Substitutions in a minibinder against a thioredoxin family protein

The target is a thioredoxin family protein, or possibly one domain of it, from the TACK group of archaea.

Target sequence: MKIGESMPSFKLKDIYGREISEEDFKDKRILVLIFASNVCPVYRDYEDRIIQIQKEYRNKNVQIIAINSNAGEKESIEEMKKRAIEKGYNFPYLKDESQELATKLGAICTPHVFIFDEKRKLRYQGRIDDNRNPNLVKSNDLRKALDLLLESKEIQEPITRPFGCSIVWKN

The starting design is a helical minibinder of 85 residues: NELEELYEEILEIIEKGEFYRYKTMKKFYEKAEKLGKEEELEKKAFELLKEYAKENGYSPIEYWNARESLKALFEMLREKRKKKQ

Computed backbone of the complex, before any changes:
């Protein structure tokens, strides 16, 4: 997906069985889609950081939405709910069962970040930051992108290379 | 008294957004359980969440997510108690 392209529409079930669409977030200035997995060790290393970012940026009208596009019985909605409650997720967690959203965005791994502005145009895609170990982070890419958008400034590095476990495709 | 102290504790937990956190809510639930007041304190927690969500401008989906998360968390904590009996 290229910078400046429009966010695709989606309609996906959350961990509580409710169907959620992008329209449910129309009141939010910035949407952050993050591809997630219940079992990916790289994504798991990031869970606490994602939770903290949502806590800090909620009052700035930023909404994180986690998307599970992985096939496999440990990636079911029931397993997603179990993980989310145990970890204390403070953001919606949706199942991309058809994997159409992952395909349309060009997601390749977990975590993989896509940031959409108030007009729902893509402004950033890539990694959360540059290290699985939070004590070794030297570039807070997601936070920098959010801060620049909130200040109505250009994101100088709108594409970074994501890293993590490859998305597990049904085929 | 102990019940009033727990009311103040759950209010603080709600206002800090800590009601999502399993470890925090487990400690709170255990205190409520020792007093035999888990149902009353769960009800109070949902009342405080509703007021907190209004005060902080939660959208319908945000409130739904917060409420369902708290419900699921209390359900998980209750199930673990039943297995220990």
């Amino acid at each position: 997906m290229k910078i400046g392209e429009s966010m695709p529409s989606f309609k996906l079930k959350d961990i509580y069985g409710r169907e959620i669409s992008e329209e449910d977030f129309k009141d939010k200035r910035i949407l952050v889609l993050i591809f997630a997995s219940n079992v990916c060790p790289v994504y798991r290393d990031y869970e606490d950081r994602i939770i903290q970012i949502q806590k800090e940026y909620r009052n700035k009208n930023v909404q994180i939405i986690a998307i599970n596009s992985n096939a496999g019985e440990k990636e079911s909605i029931e397993e997603m709910k179990k993980r989310a409650i145990e970890k204390g997720y403070n953001f919606p967690y949706l199942k991309d069962e058809s994997q159409e959203l992952a395909t349309k965005l060009g997601a390749i791994c977990t975590p993989h970040v896509f940031i959409f502005d108030e007009k729902r145009k893509l402004r950033y895609q890539g990694r959360i930051d540059d290290n699985r170990n939070p004590n070794l982070v030297k570039s807070n890419d997601l936070r920098k992108a959010l801060d620049l958008l909130l200040e109505s400034k250009e994101i100088q590095e709108p594409i970074t290379r994501p890293f993590g476990c490859s998305i597990v495709w049904k085929n | 008294n102990e019940l009033e102290e727990l009311y103040e504790e759950i209010l603080e937990i709600i206002e800090k957004g800590e009601f999502y956190r399993y470890k925090t809510m487990k400690k709170f639930y255990e205190k409520a359980e020792k007093l035999g007041k888990e149902e009353e304190l769960e009800k109070k927690a949902f009342e405080l969440l509703k007021e907190y969500a209004k005060e902080n401008g939660y959208s319908p989906i945000e409130y739904w997510n917060a409420r369902e998360s708290l419900k699921a968390l209390f359900e998980m904590l209750r199930e673990k108690r039943k297995k220990k009996q």

The site on the target combines loop residues, including Y16, K28 and G88 to N90, with strand residues such as R18 and helical residues such as K55, R58 and I85. The binder meets it mainly through its fourth helix, helped by two loops. Every structure and every effect on binding described here is computed, not measured. Each variant is made from the running best, initially the starting design, and compared with it.

1. Binder A72, in the fourth helix, rests against target I85. How is predicted binding affected by A to L at position 72? Very negatively, and the starting design stays. The model finds no reliable placement for the variant, which suggests that leucine needs more room than this spot offers.

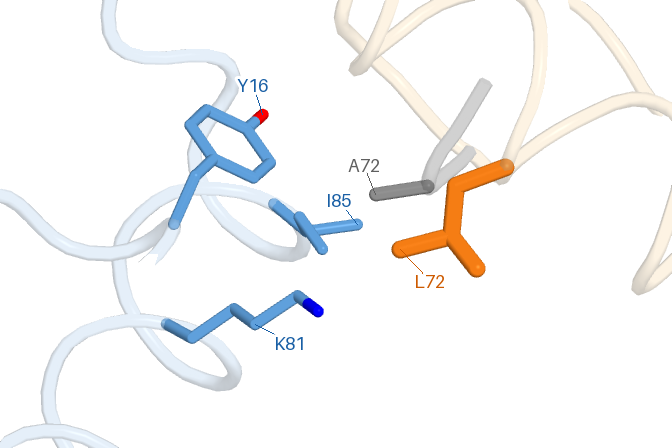
A to L at position 72, with the old side chain gray, the new one orange, and target Y16, K81 and I85 blue. Only one of the repeated predictions is pictured each time, with dashes for its possible hydrogen bonds; the text counts only contacts that most of the models share.

2. Binder Y22, in the second helix, grazes target I85 and E86, and loop residue S59 grazes target D27. In the fourth helix, E68 and L73 lie against target Y16 and I85, respectively. Do Y to F at position 22, S to A at 59, E to L at 68 and L to D at 73 make a weaker predicted binder? Yes, much weaker, and all are dropped. No dependable complex emerges. A charged aspartate facing hydrophobic target I85 is a plausible cause, though it is not tested alone.

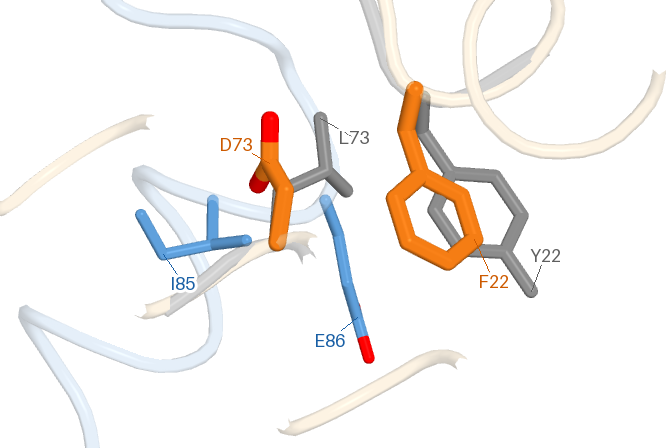
Y to F at position 22 and L to D at 73, overlaid on the earlier pose beside target I85 and E86.

3. Binder E68 leans on target Y16. In the model, does E to A at position 68 tighten or loosen the complex? Neither to any real degree, so the running best keeps glutamate. Alanine still meets target Y16, implying that the carboxylate adds little.

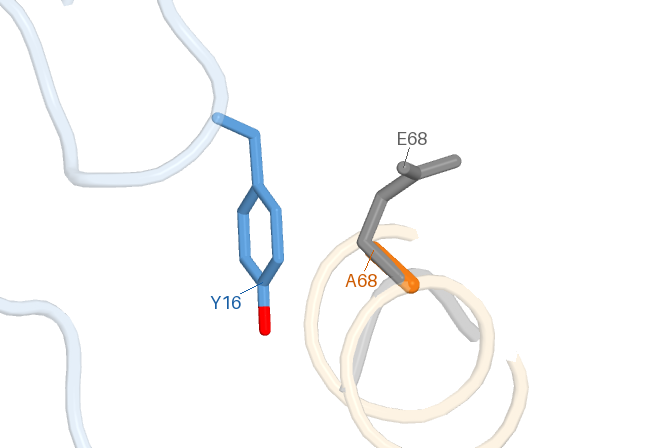
E to A at position 68, next to target Y16.

4. Binder S69, in the fourth helix, hydrogen-bonds through its backbone to target Y16. What does S to A at position 69 do to the modelled interaction? It tightens it, and this variant becomes the running best. The backbone bond persists. The gain may come from removing a hydroxyl that is costly to bury in a tight space.

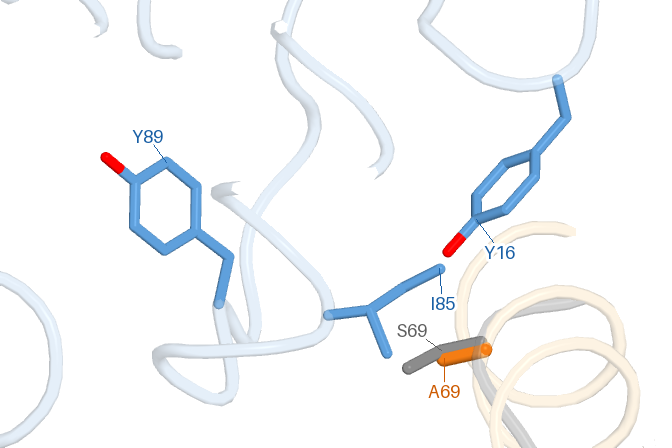
S to A at position 69, among target Y16, I85 and Y89.

5. Binder E68 still lies against target Y16. How is computed binding affected by E to K at position 68? Negatively, so glutamate stays. Lysine keeps the same contact, which leaves the loss unexplained. Since neutral alanine is tolerated, the positive charge may be unwelcome.

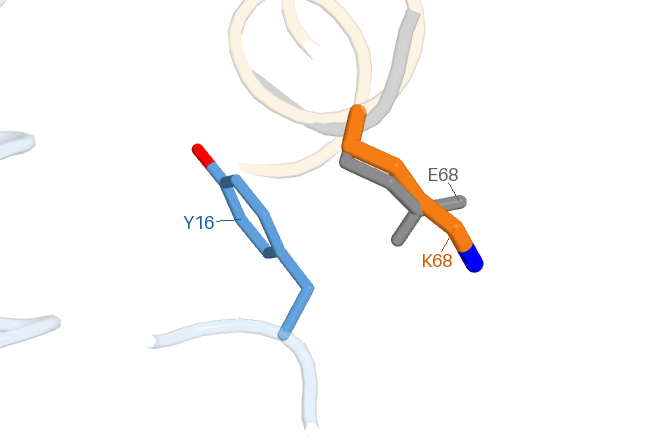
E to K at position 68, beside target Y16.

6. Binder A69 makes the backbone hydrogen bond to target Y16. Is A to V at position 69 predicted to weaken binding? Yes, greatly, and alanine is kept. Valine loses that bond and only brushes target Y16, I85 and Y89. Its branching close to the backbone may hold the helix away from the target.

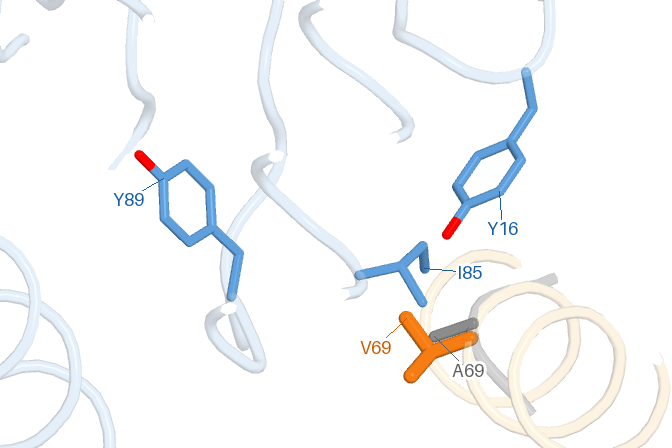
A to V at position 69, with target Y16, I85 and Y89.

7. Binder E51, in the third helix, has no lasting target contact, and loop residue G57 skims target R58. In the fourth helix, N65 skims target Y16 and N90 to P92, while E68 rests on target Y16. In the model, do E to K at position 51, G to N at 57, N to I at 65 and E to I at 68 tighten or loosen the complex? They loosen it greatly and are discarded. Contacts at positions 51, 57 and 68 are much as before. Binder I65 settles on target P92, and binder R21 gains a salt bridge to target D48 and a hydrogen bond to the backbone of target K87. However, binder A69 loses its bond to target Y16, and binder A72 and L73 no longer sit against target I85. The binder appears to shift, giving up more than it gains.

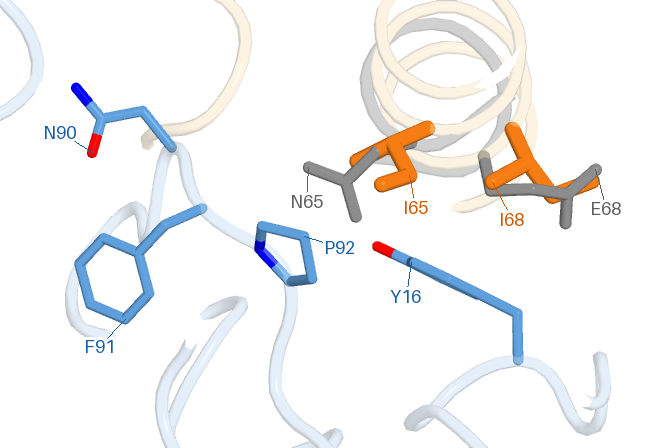
N to I at position 65 and E to I at 68, near target Y16, N90, F91 and P92.

8. Binder A69 holds target Y16 through its backbone. What does A to M at position 69 do to the predicted interaction? It loosens it sharply, so alanine remains. Methionine keeps the bond and adds packing against target I85, so the contacts do not explain the loss. The longer side chain may crowd the interface.

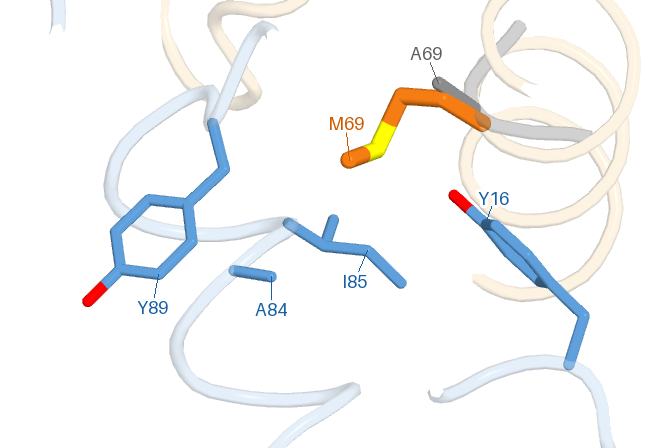
A to M at position 69, among target Y16, A84, I85 and Y89.

9. In the running best, W64 of the fourth helix hydrogen-bonds to target D14 and lies against target Y16 and R18. How is predicted binding affected by W to Y at position 64? Positively, giving a new running best. Tyrosine also bonds to target D14, and it nestles against both that residue and target R18. The smaller ring probably presents its donor to the carboxylate with a better fit.

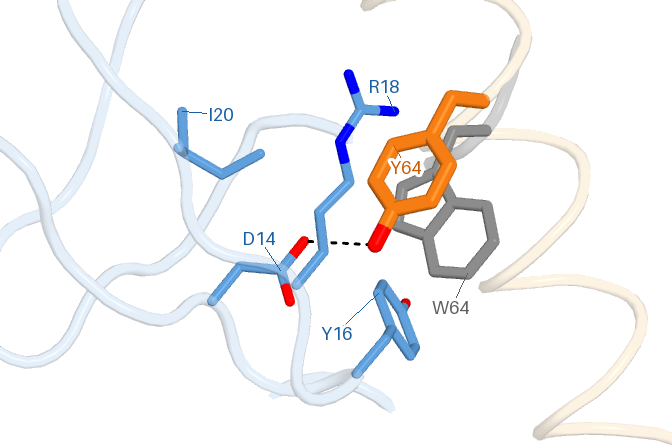
W to Y at position 64, facing target D14, Y16, R18 and I20.

10. In the binder's loops, R21 has no lasting target contact and Y58 rests on target R58. In the fourth helix, E62 lies along target K28 and forms salt bridges with it and target R58, while M76 meets target I85. Do R to S at position 21, Y to W at 58, E to D at 62 and M to V at 76 make a weaker predicted binder? No, a stronger one, and all are carried forward. Binder D62 keeps the bridge to target K28, and V76 stays on target I85. Binder S21 makes no steady contact, and W58 only grazes target R58. The bridge to target R58 disappears, as do backbone bonds from binder K16 and N56 to target K55 and R58. These contacts do not explain the gain, and no single substitution can take the credit.

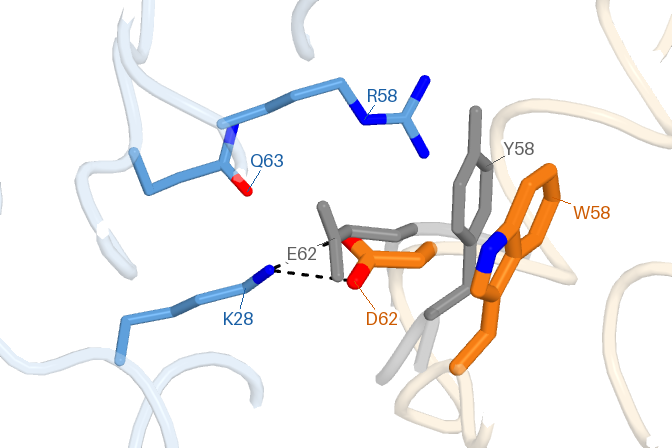
E to D at position 62 and Y to W at 58, with target K28, R58 and Q63.

11. Binder E68 continues to sit on target Y16. In the model, does E to Y at position 68 tighten or loosen the complex? It loosens it, and glutamate stays. Tyrosine meets the same target residue, so its ring may add bulk without any useful new interaction.

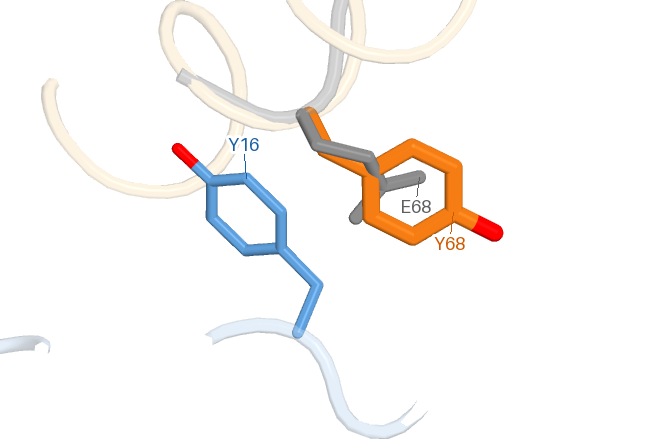
E to Y at position 68, alongside target Y16.

12. Binder A72 lies against target I85. What does A to P at position 72 do to the computed interaction? It loosens it severely and is rejected. No convincing bound arrangement remains. Proline lacks the amide hydrogen that a helix needs, so it probably distorts the main binding helix.

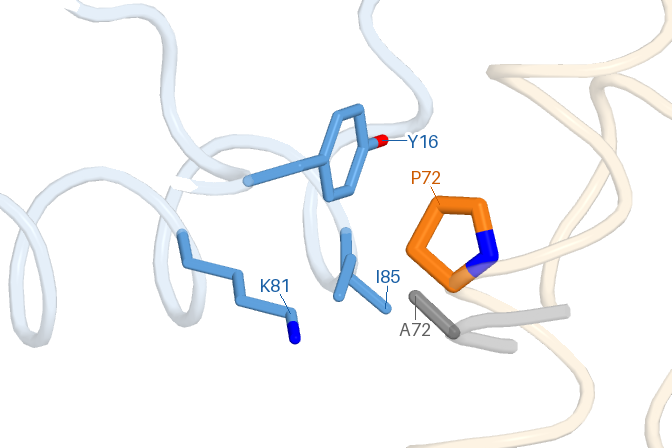
A to P at position 72, near target Y16, K81 and I85.

13. Binder Y64 rests on target D14 and R18, hydrogen-bonding to the former. How is modelled binding affected by Y to F at position 64? Negatively, so tyrosine stays. Phenylalanine lies against target Y16 and R18 but cannot bond to target D14. As only the hydroxyl is removed, that bond likely matters.

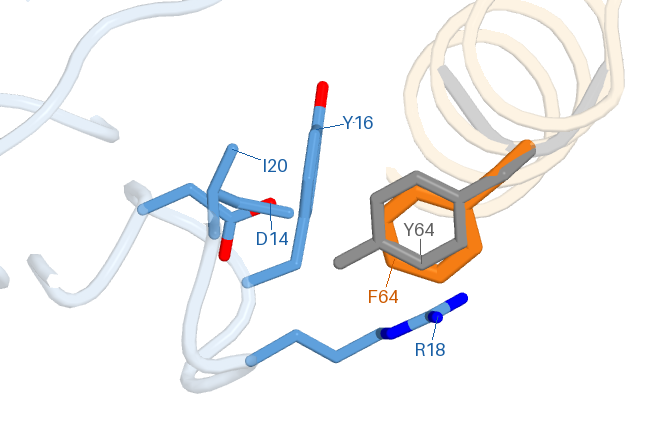
Y to F at position 64, with target D14, Y16, R18 and I20.

14. Binder Y64 again starts out against target D14 and R18. Does the reversal, Y to W at position 64, make a weaker predicted binder? Yes, and tyrosine is retained. Tryptophan keeps the bond to target D14 and the contact with target R18, but it no longer packs against the aspartate, and binder A69 loses its bond to target Y16. In agreement with variant 9, ring shape seems to matter along with the donor.

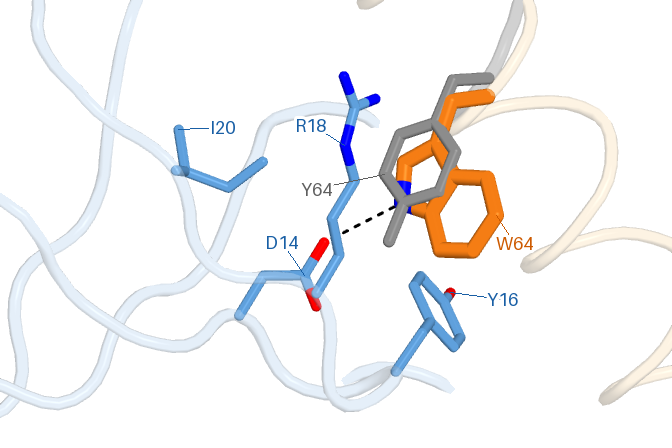
Y to W at position 64, beside target D14, Y16, R18 and I20.

15. Binder E12, in the first helix, has no persistent contact with the target. In the model, does E to D at position 12 tighten or loosen the complex? Neither appreciably, and the running best stands. Aspartate also finds no partner, so this conservative change is probably too remote to matter.

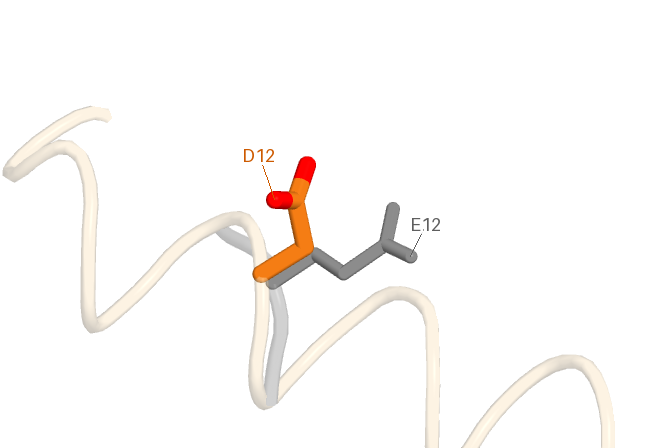
E to D at position 12, with no target residue near enough to be drawn.

16. Binder loop residue Y20 lies across target G88, Y89 and N90. What does Y to A at position 20 do to the predicted interaction? It loosens it, so tyrosine stays. Alanine makes only glancing contact with target I85, G88 and Y89. A methyl group apparently cannot cover this target loop as a broad ring does.

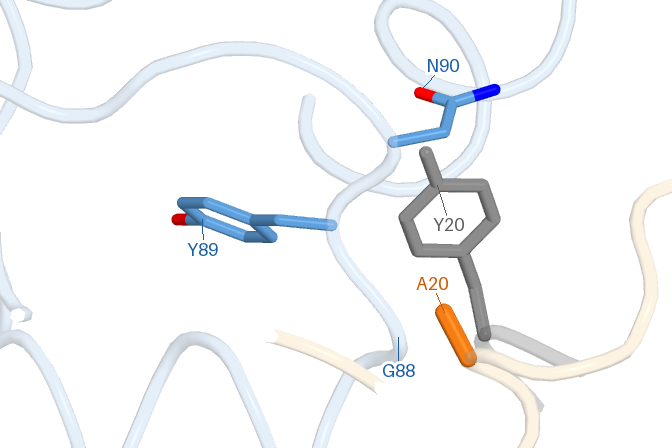
Y to A at position 20, opposite target G88, Y89 and N90.

17. Binder A72 still sits against target I85. How is predicted binding affected by A to R at position 72? Very negatively, and alanine is kept. As with leucine and proline, the model cannot place the binder with confidence. A long, charged side chain likely suits neither the narrow space nor its hydrophobic partner.

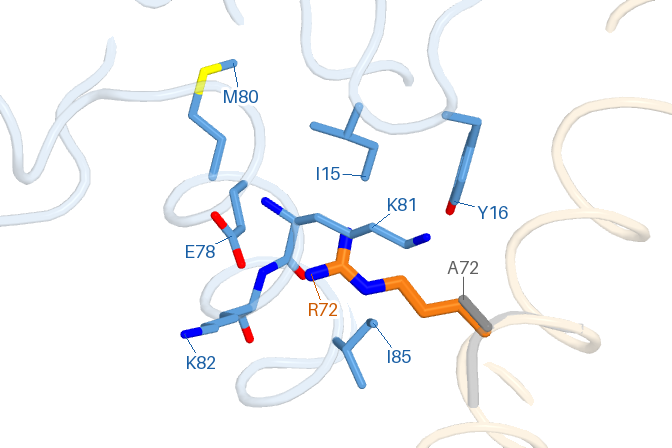
A to R at position 72, overlaid on the earlier pose among target residues including Y16, K81 and I85.

18. Binder S59 grazes target D27 and K28, and D62 forms a salt bridge with target K28. Binder N65 skims target Y16 and N90 to P92, and A69 bonds to target Y16. Do S to K at position 59, D to Y at 62, N to L at 65 and A to Y at 69 make a weaker predicted binder? Yes, and none is adopted. Binder K59 meets target D27, while Y62 lies against target F25, D27 and K28 and hydrogen-bonds to that aspartate. Binder L65 makes only light contacts. Binder Y69 keeps the backbone bond and reaches target I85 and G88. Elsewhere, binder Y64 gains contact with target Y16, and Y20 comes off target G88. The lost salt bridge or crowding at position 69 may outweigh the added contacts, but the effects cannot be separated.

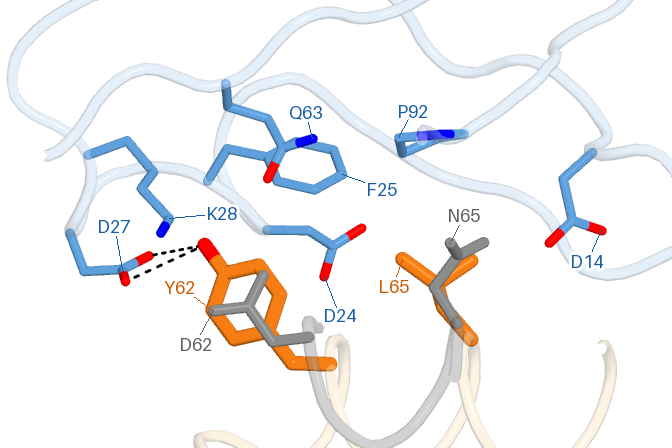
D to Y at position 62 and N to L at 65, with target residues including D14, F25, D27, K28 and P92.

The best design overall is variant 10: NELEELYEEILEIIEKGEFYSYKTMKKFYEKAEKLGKEEELEKKAFELLKEYAKENGWSPIDYYNAREALKALFEVLREKRKKKQ

It carries S to A at position 69, W to Y at 64, R to S at 21, Y to W at 58, E to D at 62 and M to V at 76. It is predicted to bind far better than the starting design, and its interface is modelled with confidence.

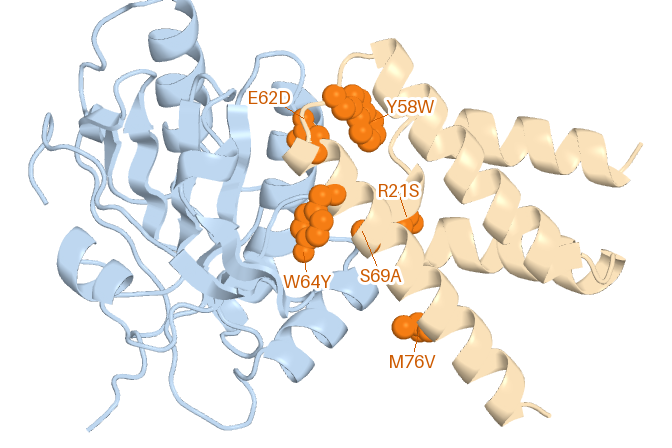
The whole final complex, with the target pale blue, the binder pale orange and the side chains that differ from the start as orange spheres.

The predictions favor a binder whose fourth helix lies close against target Y16 and I85, with alanine at positions 69 and 72 and a hydrophobic residue such as valine at 76. At position 64 they favor tyrosine, which offers a hydroxyl to target D14 and a ring to target R18. At position 20, tyrosine covers target G88 to N90 better than alanine does. The best model also places binder I61 on target F25 and pairs the acidic binder residues E18 and D62 with target K55 and K28, although no variant isolates these contacts. Position 68 accepts glutamate or alanine. The predictions argue against larger residues at 69 or 72, proline at 72, lysine or tyrosine at 68 and, less certainly, aspartate at 73. On this surface, a close fit appears to count for more than extra contacts.